# Recognition of a Tardiphaga cold shock protein by a minibinder

The target was a CspA-family cold shock protein from Tardiphaga, or possibly one domain of it.

Target sequence: MSDNLTNDGTVFIDGIQAGPVFYWLTLVEETGSVIAEGCISASEELMLRIAASEQVKLQLDEGPTFSLEIEGGASGTRWIRLSKL

Starting binder, a helical protein of 77 residues: QFNLSFLSESEILMEMLHIIFKKVIKKFKEKGEISIVESFIKFLKRILKKIKNSDSADEEVIDYLIYLIDELEKLLQ

Co-folded model of the target and the binder:
């Protein structure tokens, strides 16, 4: 079983599809609501919108959707955390 | 007034990638999982492609990405 998830995903801002990202995520073993952390890469425009928003969600490939929080990084490549909705 | 020298966006990115690189190496040495190395290489190559297609490409960032990819590929032999 892979501990890492790497693929294209879709960001939603305030419930509206905002654009694609590429993610590199590591599953977090035992943290309250946080399920993964890692990086996303996206256009600089999309990243600015993500950074300016409070209600951001990431849908992994064709899979589940999680709450997304930016933790660091620069420009179009940021460190993030994913949490259960 | 209060003005700190800011790290450039390129320097911040490279610092973040360096930290992740060290974590990937540590996890590889601890668990032997090839997949975390392979996935990080895939991620770095995607970033490299995006930056090379940018009008504002920073050669130092490009060189650093190539260096990191090469080092990771060496781990896989």
């Amino acid at each position: 079983m892979s501990d890492n998830l790497t693929n294209d995903g879709t960001v939603f801002i305030d419930g509206i599809q905002a654009g694609p990202v590429f993610y590199w995520l590591t599953l977090v073993e035992e943290t309250g609501s946080v399920i993964a952390e890692g990086c996303i890469s996206a256009s600089e425009e999309l990243m600015l919108r993500i950074a300016a928003s409070e209600q951001v969600k990431l849908q992994l490939d064709e899979g589940p959707t999680f709450s997304l929080e930016i933790e660091g990084g620069a420009s179009g490549t940021r460190w993030i955390r994913l949490s259960k909705l | 007034q209060f003005n700190l020298s800011f790290l450039s966006e390129s320097e911040i990115l490279m610092e973040m990638l360096h930290i992740i690189f060290k974590k990937v190496i540590k996890k590889f040495k601890e668990k032997g999982e090839i997949s975390i190395v392979e996935s990080f290489i895939k991620f770095l190559k995607r970033i490299l492609k995006k930056i090379k297609n940018s009008d504002s490409a920073d050669e130092e960032v490009i060189d650093y990405l190539i260096y990191l990819i090469d080092e990771l590929e060496k781990l896989l032999q």

The site spanned target strands bearing F22, W24, C39, T77 and W79, together with neighbouring loops. Binder helices 1 and 2 lay against it. All structures and binding effects described here were computed, and none was measured. Mutations were made in the binder, and residues belong to the binder unless assigned to the target.

## Step 1. Positions 24 and 40

Here V to A at position 24 and F to Y at position 40 were examined. Predicted binding was diminished. Both original side chains had rested against target W24, and the variant could not be placed reliably. Removing carbon and adding a hydroxyl may have spoiled this nonpolar fit.

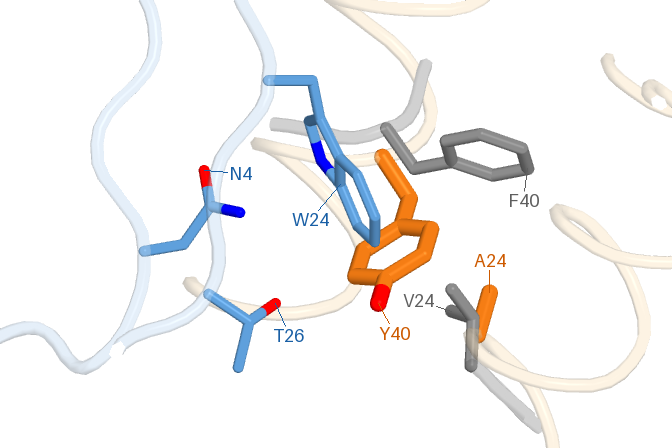
F to Y at position 40 and V to A at position 24, overlaid on the earlier pose near target W24, with old side chains gray, new ones orange and target residues blue. Each close-up shows one of several predicted models, with close polar atoms joined by dashes; only those that persist from model to model count as bonds in the text.

## Step 2. Positions 12 and 24

With I to F at position 12 and V to I at position 24, modelled binding appeared greatly diminished. I12 had met target G73 and A74, and V24 target W24. No dependable pose emerged, perhaps because one or both larger side chains lacked room.

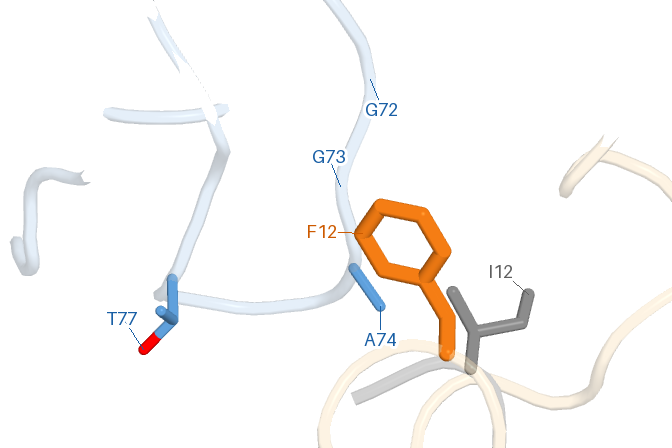
I to F at position 12, near target G73 and A74.

## Step 3. Positions 35, 46 and 59

Checked in silico, S to R at position 35, R to H at position 46 and E to Q at position 59 looked like a large upgrade, and were carried forward. In helix 2, H46 kept arginine's contact with target F22 but lost its salt bridge to target D8, suggesting that the bridge was dispensable. R35 only grazed the target, and Q59, in helix 3, made no lasting contact. These contacts did not explain the gain.

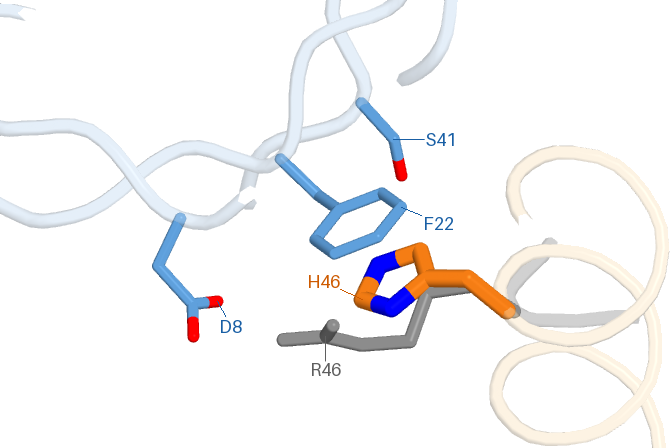
R to H at position 46, with target D8, F22 and S41.

## Step 4. Positions 2, 9 and 20

This step examined F to L at position 2, E to P at position 9 and I to F at position 20. Predicted binding was diminished. F20 retained target W24 and W79 and also reached target E37, G38 and C39, while position 2 stayed off the interface. Proline, however, gave up hydrogen bonds to target S75 and may have disturbed helix 1.

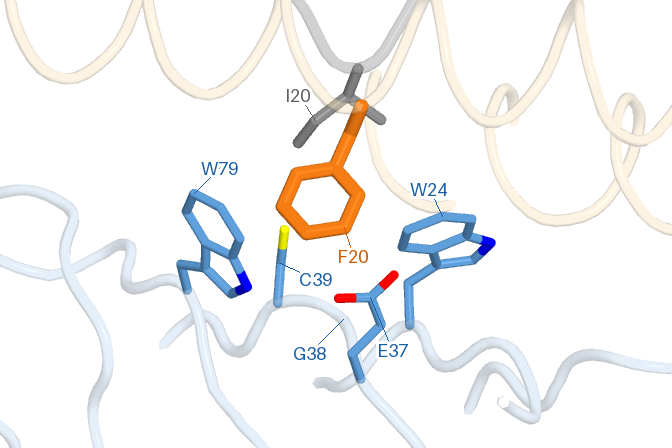
I to F at position 20, with target W24, E37 and W79.

## Step 5. Positions 12, 20 and 27

In the presence of I to T at position 12, I to F at position 20 and K to M at position 27, computed binding appeared enhanced, making this the best design so far. F20 again spread across the strands, and K23 formed a salt bridge with target E37. T12 preserved the loop contacts, while M27 settled against target T26. The broad phenyl ring plausibly helped, although its effect was not isolated.

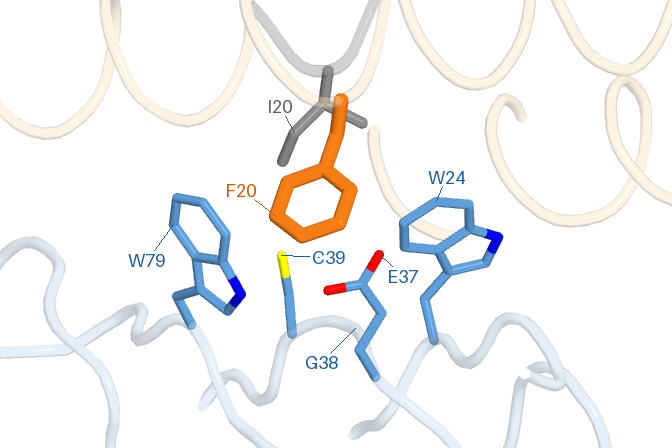
I to F at position 20, beside target W24, G38, C39 and W79.

## Step 6. Positions 16, 20 and 43

In silico, M to W at position 16, F to R at position 20 and F to L at position 43 looked like a severe downgrade. The original residues had together covered target F22, W24, C39 and W79, and the variant had no trustworthy pose. Reshaping this hydrophobic centre while introducing a charge was probably costly.

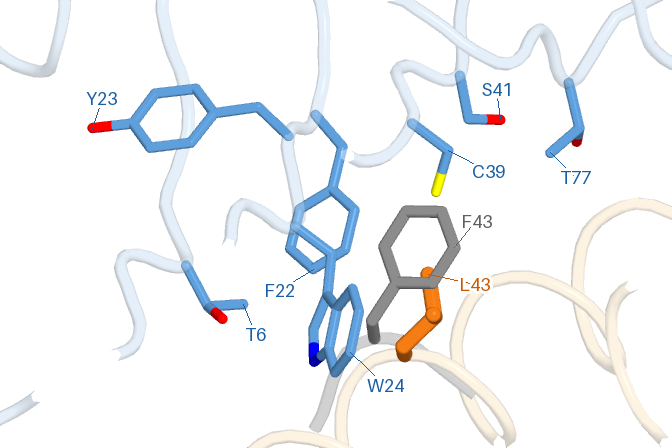
F to L at position 43, facing target F22, W24 and C39.

## Step 7. Positions 9, 20 and 36

Here E to T at position 9, F to W at position 20 and I to F at position 36 were examined. Predicted binding fell sharply. Both larger rings reached target T26, which M27 no longer touched, and T9 lost the hydrogen bond to target S75. Crowding or the missing bond may have outweighed the added contacts.

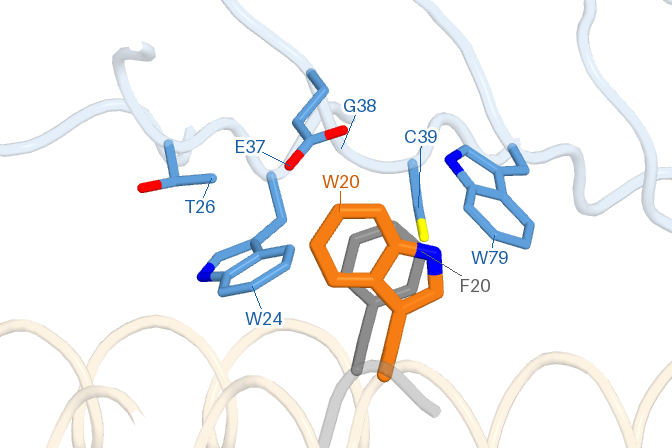
F to W at position 20, with target W24, T26 and W79.

## Step 8. Positions 24, 42 and 43

With V to D at position 24, K to L at position 42 and F to T at position 43, modelled binding appeared much weaker, and the pose was uncertain. V24 had touched target W24, K42 target T6 and F22, and F43 both of those rings. Aspartate is costly to bury, and threonine probably could not fill phenylalanine's place.

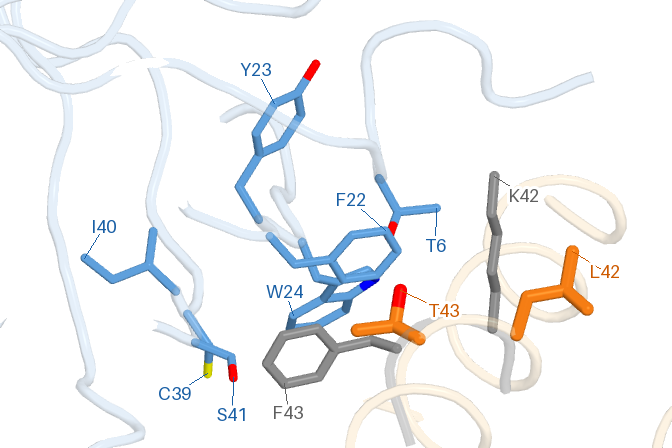
F to T at position 43 and K to L at position 42, overlaid on the earlier pose near target T6, F22 and W24.

## Step 9. Positions 24 and 35

Checked computationally, V to K at position 24 and R to F at position 35 looked like a large downgrade. K24 still lay against target W24, and F35 gained target L5, but F43 lost target I40. A charge in valine's nonpolar place was one plausible cause.

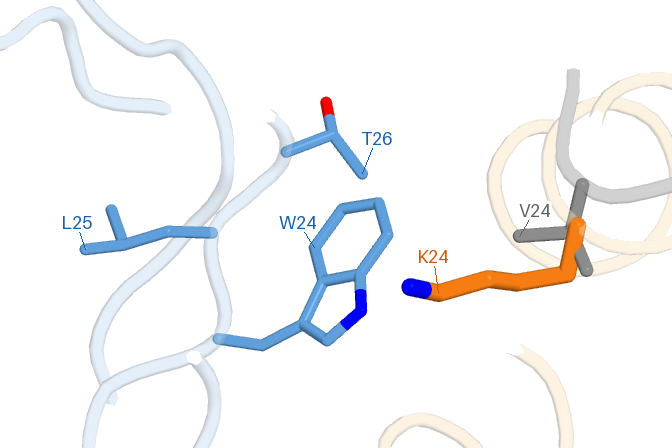
V to K at position 24, beside target W24, L25 and T26.

## Step 10. Positions 36 and 47

This step examined I to L at both positions 36 and 47. Predicted binding was enhanced, and both mutations were kept. L36 held target W24 and took over target T26 from M27, while L47 turned a glancing contact with target T77 into proper packing. Leucine branches farther from the backbone than isoleucine, which may have suited both the surface and helix 2.

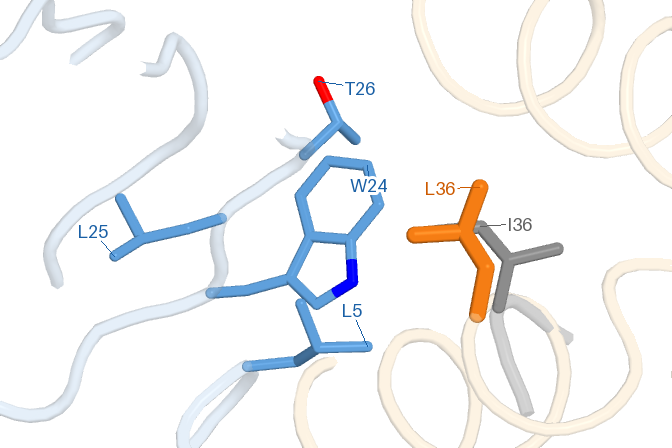
I to L at position 36, with target W24 and T26.

## Step 11. Positions 20, 23 and 42

In the presence of F to L at position 20, K to E at position 23 and K to R at position 42, computed binding appeared diminished. L20 no longer reached target E37, G38 or C39, E23 lost the salt bridge to target E37, and R42 only brushed target T6 and F22. Any of these losses could have contributed.

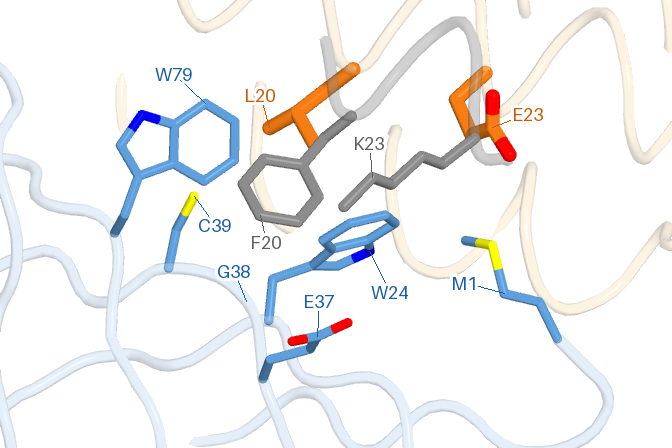
F to L at position 20 and K to E at position 23, near target W24, E37 and W79.

## Step 12. Positions 35, 40 and 50

In silico, R to K at position 35, F to I at position 40 and K to S at position 50 looked like a major downgrade, with no reliable pose. R35 had paired with target D3, and F40 had met target W24. Serine was probably too short for lysine's hydrogen bonds to target S41 and the backbone of target A42 and G76.

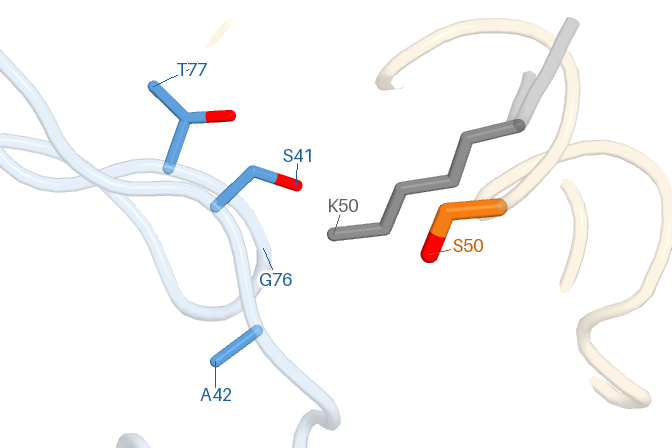
K to S at position 50, with target S41, A42 and G76.

## Step 13. Positions 23, 35 and 39

Here K to N at position 23, R to A at position 35 and S to L at position 39 were examined. Predicted binding was greatly diminished, and no clear pose was found. The mutations removed the charges paired with target E37 and D3 and the hydroxyl bonded to target W24, so lost polar interactions were a likely cause.

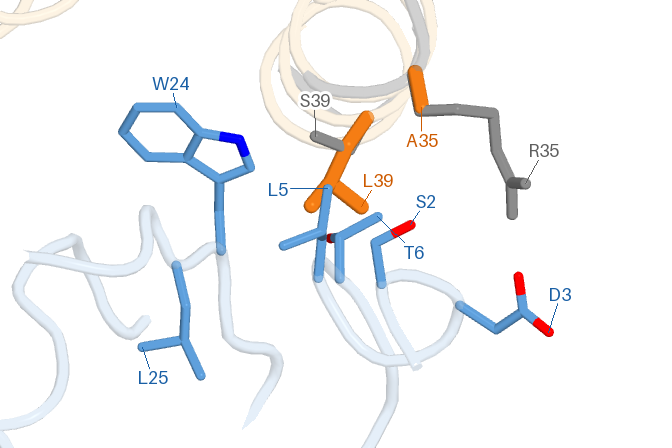
S to L at position 39 and R to A at position 35, overlaid on the earlier pose near target D3, L5 and W24.

## Step 14. Positions 12, 35 and 46

With T to I at position 12, R to K at position 35 and H to K at position 46, modelled binding appeared essentially unaffected, and the mutations were not kept. I12 added target A74, and K35 lost the bridge to target D3. K46 exchanged a hydrogen bond to target S41 for a bridge to target D8. Gains and losses may have cancelled.

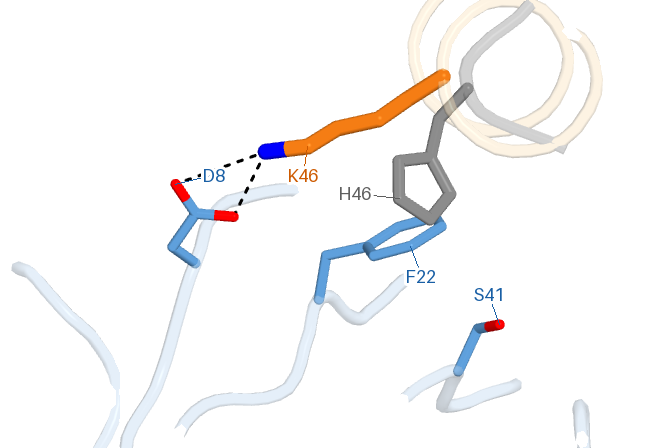
H to K at position 46, with target D8, F22 and S41.

## Step 15. Positions 39 and 43

Checked in silico, S to N at position 39 and F to Y at position 43 looked like a steep downgrade, leaving the pose unresolved. S39 had fitted against target L5, T6 and W24, and F43 had lain across the strands. One or both sites may have lacked space for extra polar atoms.

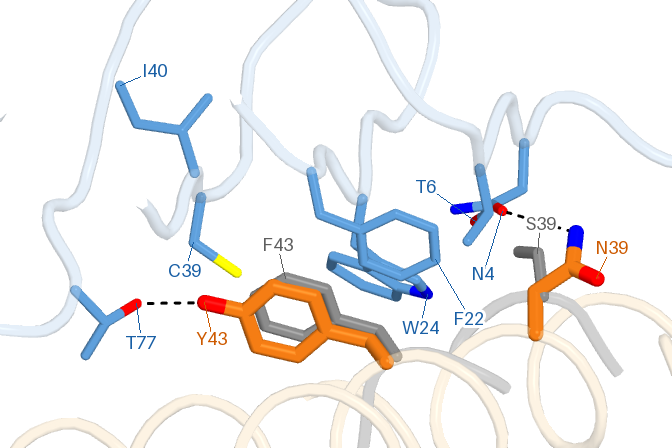
F to Y at position 43 and S to N at position 39, near target T6, F22 and W24.

## Step 16. Positions 9, 40 and 43

This step examined E to I at position 9, F to H at position 40 and F to L at position 43. Predicted binding was far weaker, with no credible pose. Isoleucine lacked glutamate's means of hydrogen bonding to target S75, and the other mutations probably thinned the hydrophobic cover of target W24.

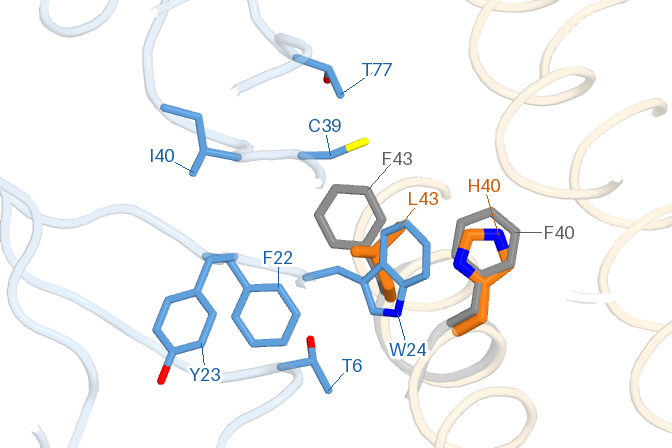
F to L at position 43 and F to H at position 40, overlaid on the earlier pose near target F22, W24 and C39.

## The best design and what the target favored

The best design came from step 10, combining the mutations of steps 3, 5 and 10, and was predicted to bind far better than the start.

Final sequence: QFNLSFLSESETLMEMLHIFFKKVIKMFKEKGEIRLVESFIKFLKHLLKKIKNSDSADQEVIDYLIYLIDELEKLLQ

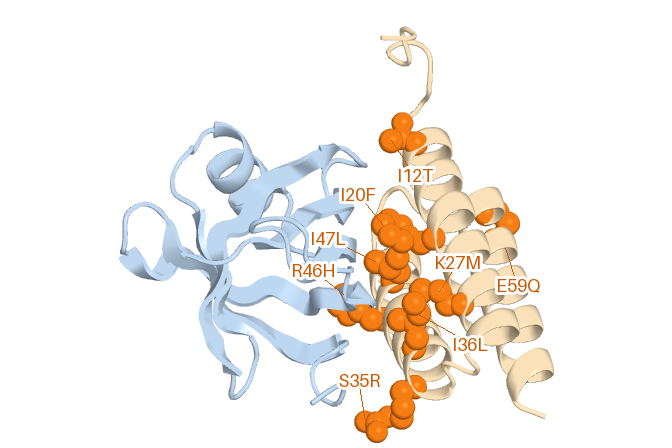
The final complex, with the target pale blue, the binder pale orange and side chains differing from the start as orange spheres.

The predictions favored a hydrophobic centre over target F22, W24, C39, T77 and W79. It comprised phenylalanines at binder positions 20, 40 and 43, methionine at 16, a compact valine at 24, and leucines at 13, 36 and 47. Around it, they favored positive side chains at 23 and 35, opposite target E37 and D3, and hydrogen bonding from E9, a small S39 and a long K50.

They disfavored variants with a charge at 20 or 24, tryptophan or leucine in place of F20, or any tested replacement of V24, S39, F40 or F43. Because mutations always came in groups, these preferences remained inferences about individual positions.